# Side-chain substitutions in a nanobody against a bacterial Knr4/Smi1-like domain-containing protein

The nanobody covers a surface built from both helices and loops of its target, a bacterial Knr4/Smi1-like domain-containing protein. A helical stretch presents aromatic and aliphatic side chains beside polar ones, while the loops carry a tryptophan and several acidic residues. All structures and binding outcomes here are computed predictions, with no measurements behind them.

Target sequence: MNKESLTEKLLNLVEGRETPESWRSWWDEHETELEALLNRGEFLKLKPCRHGFQWVPVFGSQKGAIAILEKSGTAFEASNLYQERYLAELDAFCKEQERVQREKQAKFKADNPEMFRRYPKFSKALAKVLDTSDEIKPAATEEQIGNQESVLDFTLPSQVREFFLLTAGINVSTGVILTLSGMFDLTIHGERYCVLGEFWKEADGDQLLLRPGEDTIWYYAHEQDKVKRLCNDMTELLEKKLARYLNEQ

Starting nanobody: QWQLVESGGGLVQAGGSLRLSCTASGFTSFFRGIAWYRQTAGNEREWVAFITRGSRKKYAKSVKGRFTISRDNAKNTVYLQMNSLKPEDTAVYYCATVFRYTRYYFEPLYWGQGTPVTVSS

Modelled complex:
Amino acid sequence: MNKESLTEKLLNLVEGRETPESWRSWWDEHETELEALLNRGEFLKLKPCRHGFQWVPVFGSQKGAIAILEKSGTAFEASNLYQERYLAELDAFCKEQERVQREKQAKFKADNPEMFRRYPKFSKALAKVLDTSDEIKPAATEEQIGNQESVLDFTLPSQVREFFLLTAGINVSTGVILTLSGMFDLTIHGERYCVLGEFWKEADGDQLLLRPGEDTIWYYAHEQDKVKRLCNDMTELLEKKLARYLNEQ
Amino acid sequence: QWQLVESGGGLVQAGGSLRLSCTASGFTSFFRGIAWYRQTAGNEREWVAFITRGSRKKYAKSVKGRFTISRDNAKNTVYLQMNSLKPEDTAVYYCATVFRYTRYYFEPLYWGQGTPVTVSS
Repeated sequence: MNKESLTEKLLNLVEGRETPESWRSWWDEHETELEALLNRGEFLKLKPCRHGFQWVPVFGSQKGAIAILEKSGTAFEASNLYQERYLAELDAFCKEQERVQREKQAKFKADNPEMFRRYPKFSKALAKVLDTSDEIKPAATEEQIGNQESVLDFTLPSQVREFFLLTAGINVSTGVILTLSGMFDLTIHGERYCVLGEFWKEADGDQLLLRPGEDTIWYYAHEQDKVKRLCNDMTELLEKKLARYLNEQ
Repeated sequence: QWQLVESGGGLVQAGGSLRLSCTASGFTSFFRGIAWYRQTAGNEREWVAFITRGSRKKYAKSVKGRFTISRDNAKNTVYLQMNSLKPEDTAVYYCATVFRYTRYYFEPLYWGQGTPVTVSS
């Protein structure tokens, strides 16, 4: 490949005559030659990115090609085709995601009337952020709760038990994890705790803790290795702390 | 139309500081927040920092304690304050909208054009 054939290819790209497929195929065939021919910055800007939308890589590469052609003094008329196709693809994706999210929120509300009655602020906040990757499990049975208490050698506070009788757990990508099966025993600075779940208030993976015989919810800031009192009970956790956090997402 | 515009890149000595800006316009509320990524020669883009619409902040291990992400809602701008810069921070820095995230990954949706940062020894 010579400078003249590269310039012709870059003009085809910039002026909208390449397809996403033709550009990717050509790039893959010539990548090693291009790495030697271009300086590092030019190469990185021209290299088509990996992306789920077909028009993103070619739109990104178009901008890199424009910079190369401008530096060489080559005249061109940039096409808006790639941007227009990318933005249309993006808009369609966003509209579909909004539709799917509204359906999931409506289903959550329809399936969980008691949770909305008992924990209205938490349930409303959760519904607004609920995404396709999030999980809300069906109610746990008394047997399932008893089995987990036996495994942990730990009696759950009554409000925590009541929560799991409404749902065996939630796993929310925004950093709220409360699952019955995910609970485990933890010793921190010589004190025994049961890990109730996660709440990423300060850092990813920070934990909610229970102490034997207490309703108090404790917070483990794991990067600081520090246990802090968070709130009085499960109801305050859900209706105040988690509801506020979820509304901020 | 949807736009993300980065600025603030440049050349700086090791130990120095830079503040990057990412100004957003035309976006809907369907995304979770804005992230900074960076790309070094021959590598895939690497996540650096993330801020939610509610100003919750997350950082990659390599930058925690040195970089601070923040937002100014009046200007629709997200900032990345980069302190104690090292030669390995040299990269093109991109901002992106984040559609979805977990503990382990982010799903960027729309990208800015990038702003180059060079940290000399």

Residues are numbered sequentially along each chain, not by an antibody scheme. Each variant is made from, and compared with, the best design so far.

## 1. Y101R

Y101R, in CDR3, leaves predicted binding about the same. Binder Tyr101 rests against target Thr174 and hydrogen-bonds to Gln249 and, through its backbone, Ser173. The arginine finds no steady partner, although new contacts elsewhere, including binder Thr28 with target Glu98, may offset the loss. The starting design is retained.

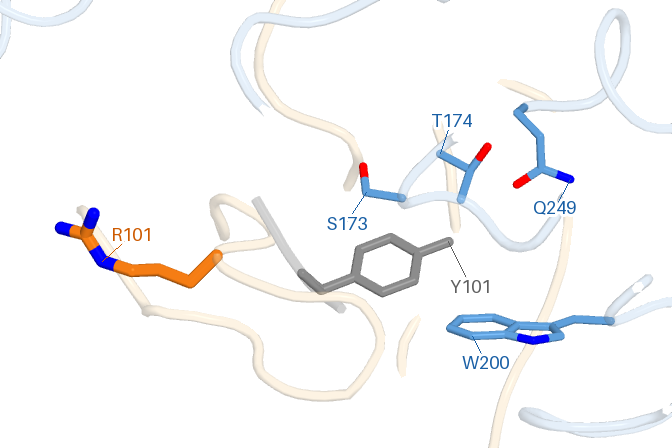
Y101R near target Ser173, Thr174, Trp200 and Gln249, with the old side chain gray, the new one orange and target residues blue. Here and below, any dashes link polar atoms that lie close in one sampled model; the discussion ignores those that don't recur across predictions.

## 2. F30I

With F30I in CDR1, predicted affinity rises. The phenylalanine contacts target Cys94, whereas isoleucine lies against Cys94, Gln97 and Glu98. The compact, branched side chain probably fits this turn of helix better, outweighing a lost backbone hydrogen bond between binder Gly54 and target Glu248. F30I is carried forward.

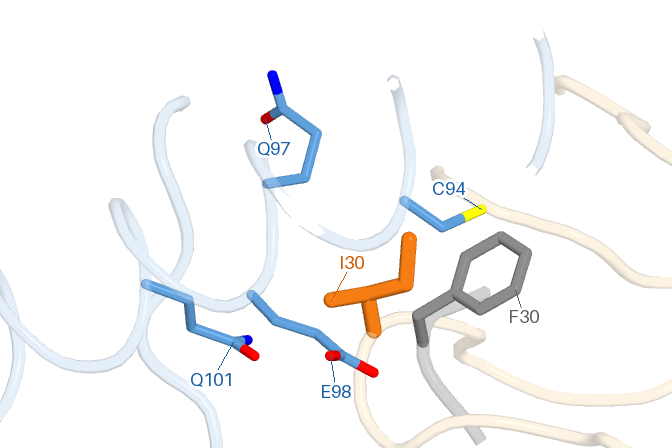
F30I beside target Cys94, Gln97, Glu98 and Gln101.

## 3. K58R

The CDR2 variant K58R ranks about level with the best design so far. Both side chains form a salt bridge with target Asp204. Arginine also packs against that residue, and the bond from binder Gly54 to target Glu248 returns, but neither brings a clear advantage. The lysine stays.

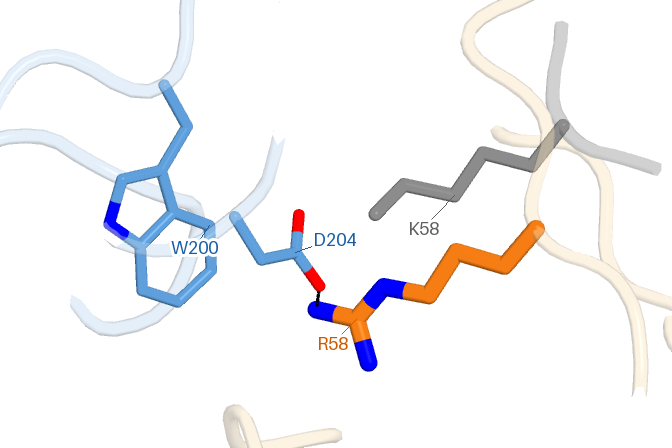
K58R with target Trp200 and Asp204.

## 4. T28S+F99W

T28S+F99W outperforms the best design so far in silico. In CDR1, Ser28 keeps the threonine's hydrogen bond to target Glu98, while its packing moves from Glu98 to Cys94. In CDR3, Trp99 meets target Phe93 and Gln97 just as the phenylalanine does, and its larger ring may cover them more fully. Neither substitution can be credited alone, and both are carried forward.

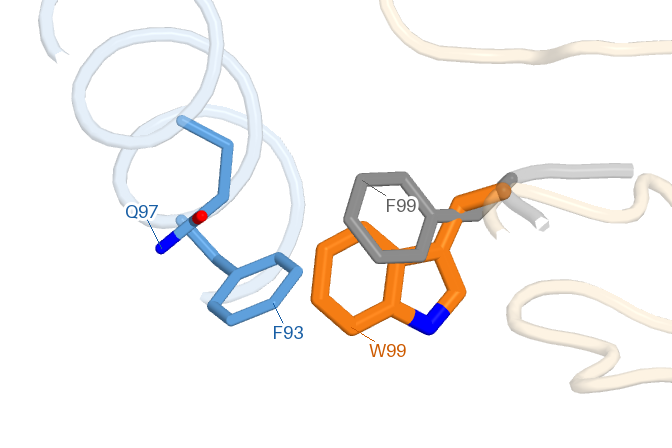
F99W against target Phe93 and Gln97.

## 5. Y101S+R103W

Predicted binding is much weaker with Y101S+R103W in CDR3. Binder Ser101 only grazes target Ser173 and Thr174, and lacks the tyrosine's hydrogen bond to Gln249. Binder Trp103 still lies against target Trp200 but gives up the arginine's salt bridge to Glu198 and its contact with Asp204. Lost reach at one position, lost charge at the other, or both could be responsible. Neither substitution is kept.

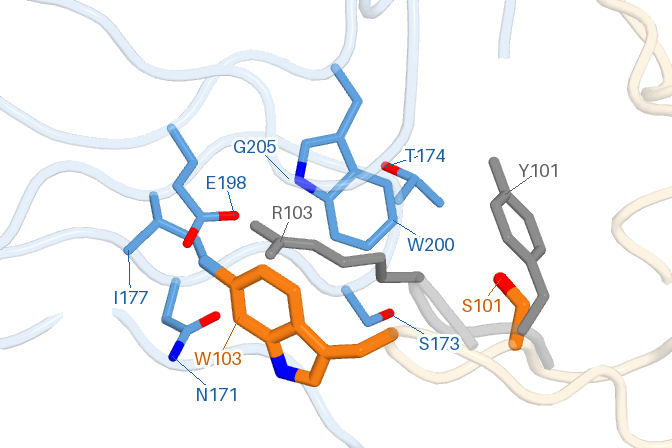
Y101S+R103W among target residues including Ser173, Thr174, Glu198 and Trp200.

## 6. S28E+R32K

The CDR1 pair S28E+R32K ranks lower. Binder Glu28 loses the serine's contacts with target Cys94 and Glu98, plausibly because the two glutamates repel. Binder Lys32 preserves the salt bridge to target Asp131. Elsewhere, binder Phe31 and Thr52 lose contacts. The local changes point more toward position 28, but the effects are not separated, and the pair is dropped.

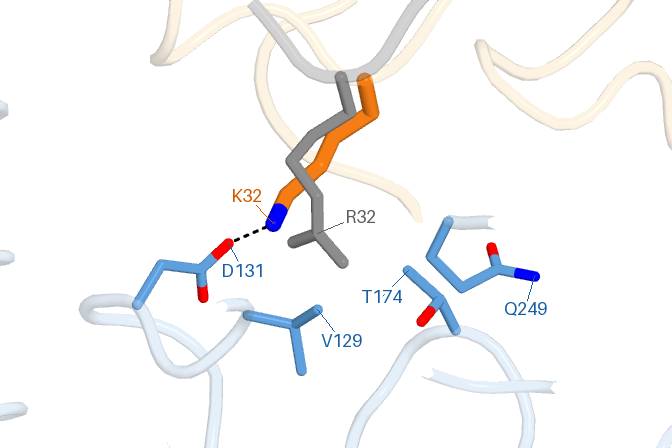
R32K near target Val129, Asp131, Thr174 and Gln249.

## 7. Y101R

In the design now carrying T28S+F30I+F99W, Y101R makes predicted binding stronger. The tyrosine's contacts with target Thr174 and Gln249 give way to packing against Trp200 and a salt bridge with Asp204. Arginine suits such a site because its flat, charged end can lie on an aromatic ring and pair with a carboxylate. Binder Ser29 also gains a hydrogen bond to target Gln101.

The same substitution finds no steady partner in the starting design, so its benefit appears to depend on the surrounding interface. Y101R is carried forward.

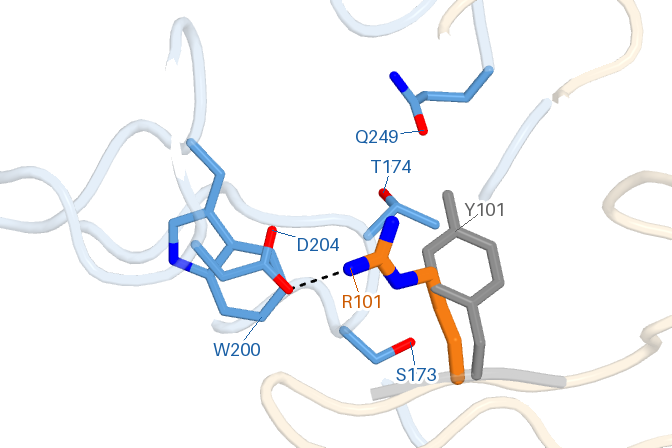
Y101R with target Ser173, Thr174, Trp200, Asp204 and Gln249.

## 8. R32E

Predicted affinity falls sharply with R32E in CDR1. Binder Arg32 forms a salt bridge with target Asp131, hydrogen-bonds to the Val129 backbone and touches Thr174. Glutamate holds none of these contacts, and the nanobody shifts on the target. Placing a negative charge beside the aspartate probably turns attraction into repulsion. The arginine is retained.

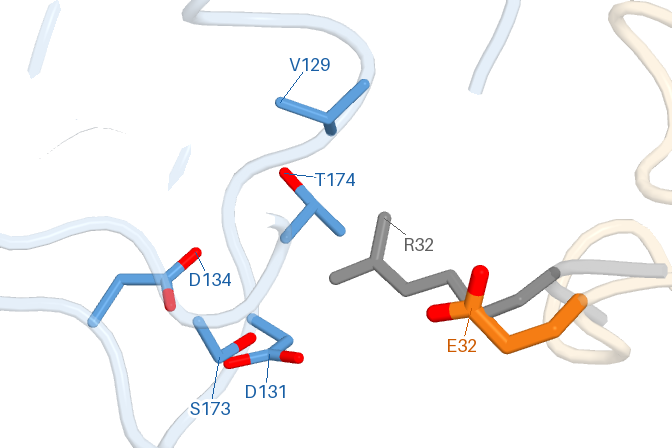
R32E among target Val129, Asp131, Asp134, Ser173 and Thr174.

## 9. I30F

I30F, which restores the starting CDR1 residue, ranks far lower. Phenylalanine keeps the isoleucine's contacts with target Cys94, Gln97 and Glu98 and adds Phe93, so the local contacts do not explain the drop. The bulkier ring may disturb the fit elsewhere, since binder Ser29 loses target Gln101 and binder Arg103 loses target Asp204 and Gly205. Isoleucine stays.

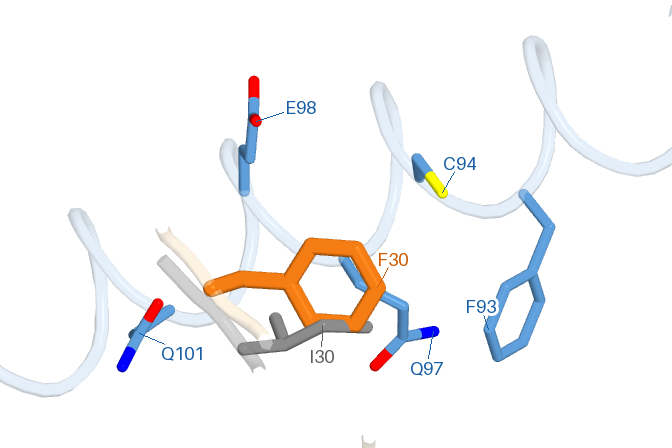
I30F beside target Phe93, Cys94, Gln97, Glu98 and Gln101.

## 10. I30N

I30N underperforms in silico by a wide margin. The variant cannot be placed reliably on the target, so its contacts are unknown. Asparagine is close to isoleucine in size, but its polar amide is presumably a poor replacement for hydrocarbon packed against target Cys94, Gln97 and Glu98. The substitution is discarded.

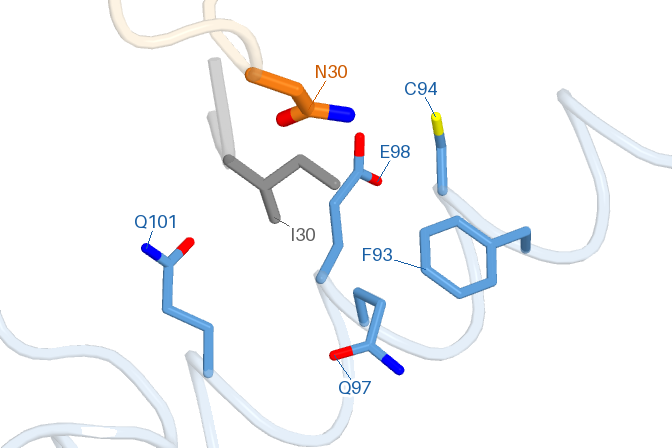
I30N, laid onto the earlier design's pose, near target Phe93, Cys94, Gln97, Glu98 and Gln101.

## 11. S28V

With S28V in CDR1, predicted binding is much weaker. Valine still touches target Cys94 but has no hydroxyl to bond with Glu98. Binder Ser29 switches from target Gln101 to Glu98, and binder Arg103 loses its packing against target Asp204 and Gly205. Both serine and threonine can make the missing hydrogen bond, which suggests that the hydroxyl matters here. Serine is kept.

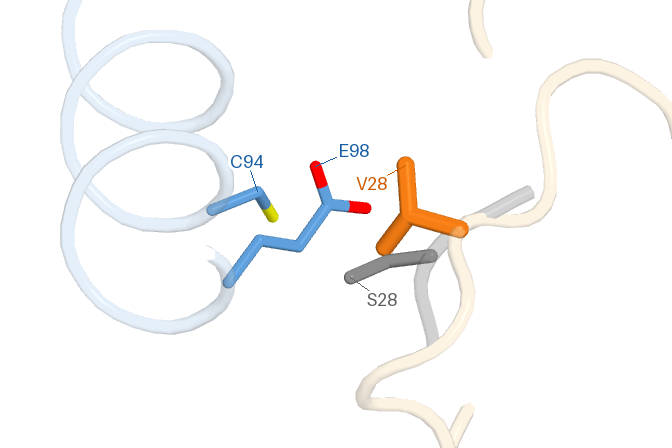
S28V with target Cys94 and Glu98.

## 12. K58R

K58R, made after the addition of T28S+F99W+Y101R, ranks higher. The lysine contacts only target Asp204. Arginine keeps that salt bridge, hydrogen-bonds to the backbone of target Trp200 and rests against Ala203, while binder framework residue Lys64 gains a salt bridge to target Glu223. These added contacts do not appear with the substitution in variant 3, which may explain why it helps only now. K58R is carried forward.

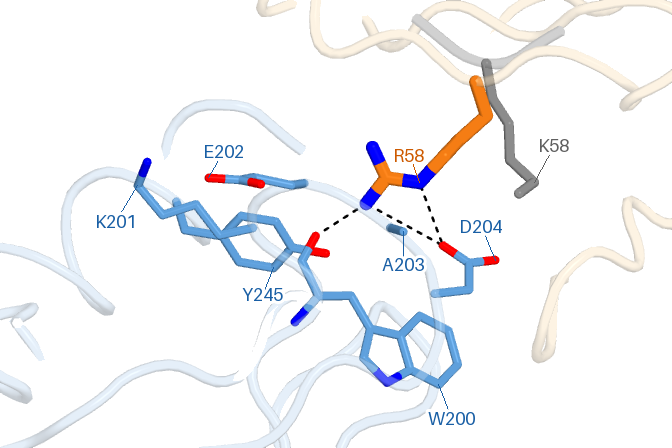
K58R beside target Trp200 through Asp204 and Tyr245.

## 13. R58T

Predicted affinity falls with R58T in CDR2. Threonine is short and uncharged, and it keeps none of the arginine's contacts with target Trp200, Ala203 and Asp204. Binder Arg56 takes over a hydrogen bond to the target Trp200 backbone, but this apparently does not make up the loss. Arginine remains at position 58.

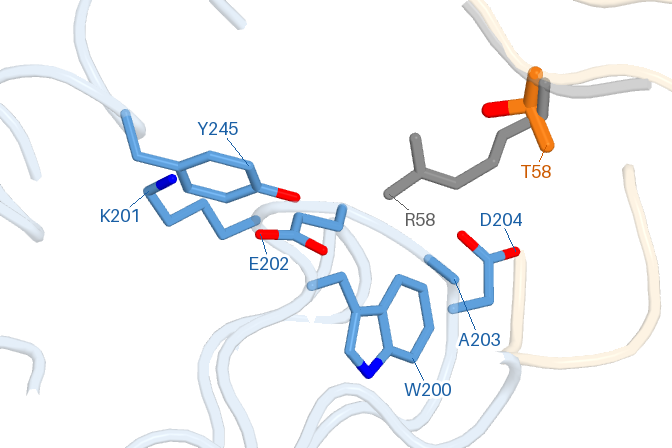
R58T near target Trp200 through Asp204 and Tyr245.

## 14. Y104G

Y104G, in CDR3, makes little difference to predicted binding. Removing the side chain eliminates packing against target Asp204 and a hydrogen bond to Glu223, and binder Gly54 loses its bond to target Glu248. The backbone of binder residue 104 still hydrogen-bonds to target Asp204, which may be the more useful interaction. The variant is not adopted.

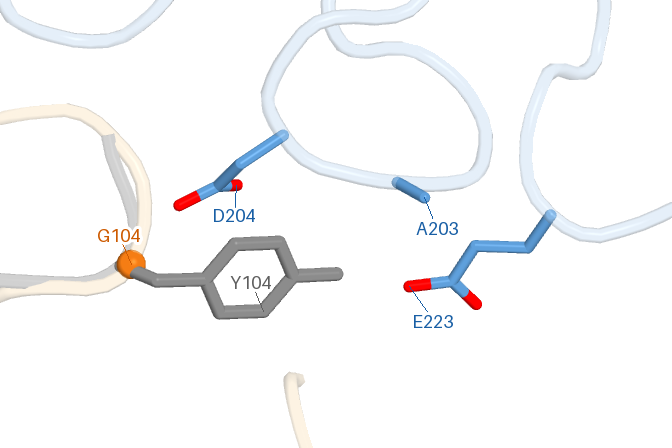
Y104G with target Ala203, Asp204 and Glu223.

## 15. I30T

The CDR1 variant I30T ranks far lower. Threonine hydrogen-bonds to target Glu98 but loses the isoleucine's packing along Cys94, Gln97 and Glu98. The nanobody moves, gaining framework contacts with target Phe43 and Arg50 while binder Ser29, Arg32 and Thr52 lose contacts. Threonine is branched like isoleucine, so branching seems insufficient without the larger nonpolar surface. Isoleucine is retained.

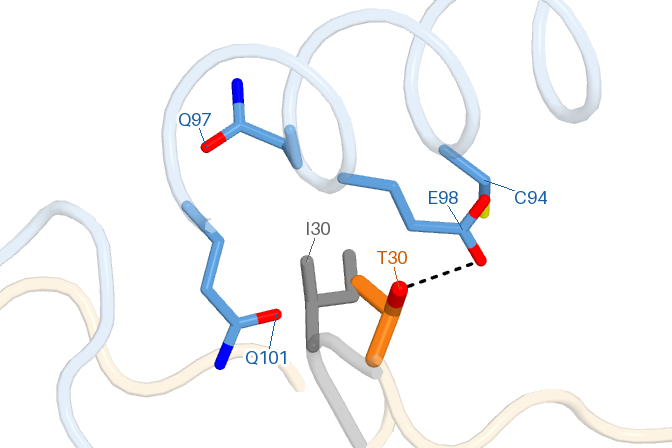
I30T beside target Cys94, Gln97, Glu98 and Gln101.

## 16. Y104L

With Y104L in CDR3, predicted affinity is essentially unchanged. Leucine keeps both the backbone hydrogen bond and the packing with target Asp204, losing the tyrosine's bond to Glu223. Together with the glycine variant, this suggests that the side chain contributes little. Tyrosine stays.

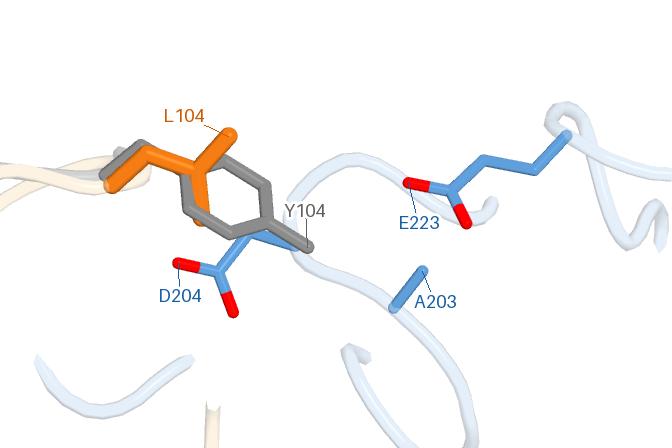
Y104L near target Ala203, Asp204 and Glu223.

## The final design

The best design overall is variant 12, which carries T28S+F30I+K58R+F99W+Y101R. It ranks far higher than the starting nanobody, and its interface is predicted with confidence.

Final sequence: QWQLVESGGGLVQAGGSLRLSCTASGFSSIFRGIAWYRQTAGNEREWVAFITRGSRKRYAKSVKGRFTISRDNAKNTVYLQMNSLKPEDTAVYYCATVWRRTRYYFEPLYWGQGTPVTVSS

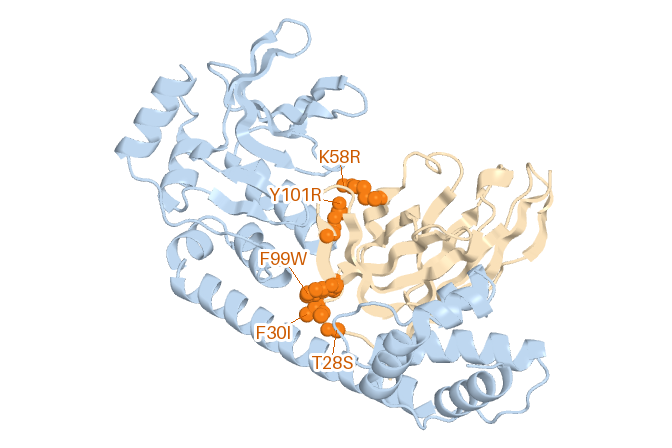
The whole final complex, with the target pale blue, the binder pale orange and the side chains that differ from the start shown as orange spheres.

## What this target wants from a binder

Along the target helix bearing Cys94 and Glu98, the predictions favor a small hydroxyl-bearing residue at binder position 28 and a compact hydrophobic one at 30, where isoleucine outranks phenylalanine, asparagine and threonine. An aromatic residue at binder position 99 covers target Phe93 and Gln97, although tryptophan's advantage is seen only together with T28S. Binder Trp2, Leu109 and Tyr110 extend this nonpolar patch but are not varied.

Against the acidic loops, the predictions favor long, positively charged side chains. Binder Arg32 pairs with target Asp131, while binder Arg58, Arg101 and Arg103 gather around target Trp200 and Asp204. The arginines at 58 and 101 help only once other substitutions are present, and the evidence for 103 comes from a paired change. Binder position 104 tolerates both glycine and leucine, each of which preserves its backbone hydrogen bond.

The predictions disfavor an acidic residue at binder position 32 and probably at 28, loss of the hydroxyl at 28, a bulky ring or polar side chain at 30, and a short, neutral residue at 58.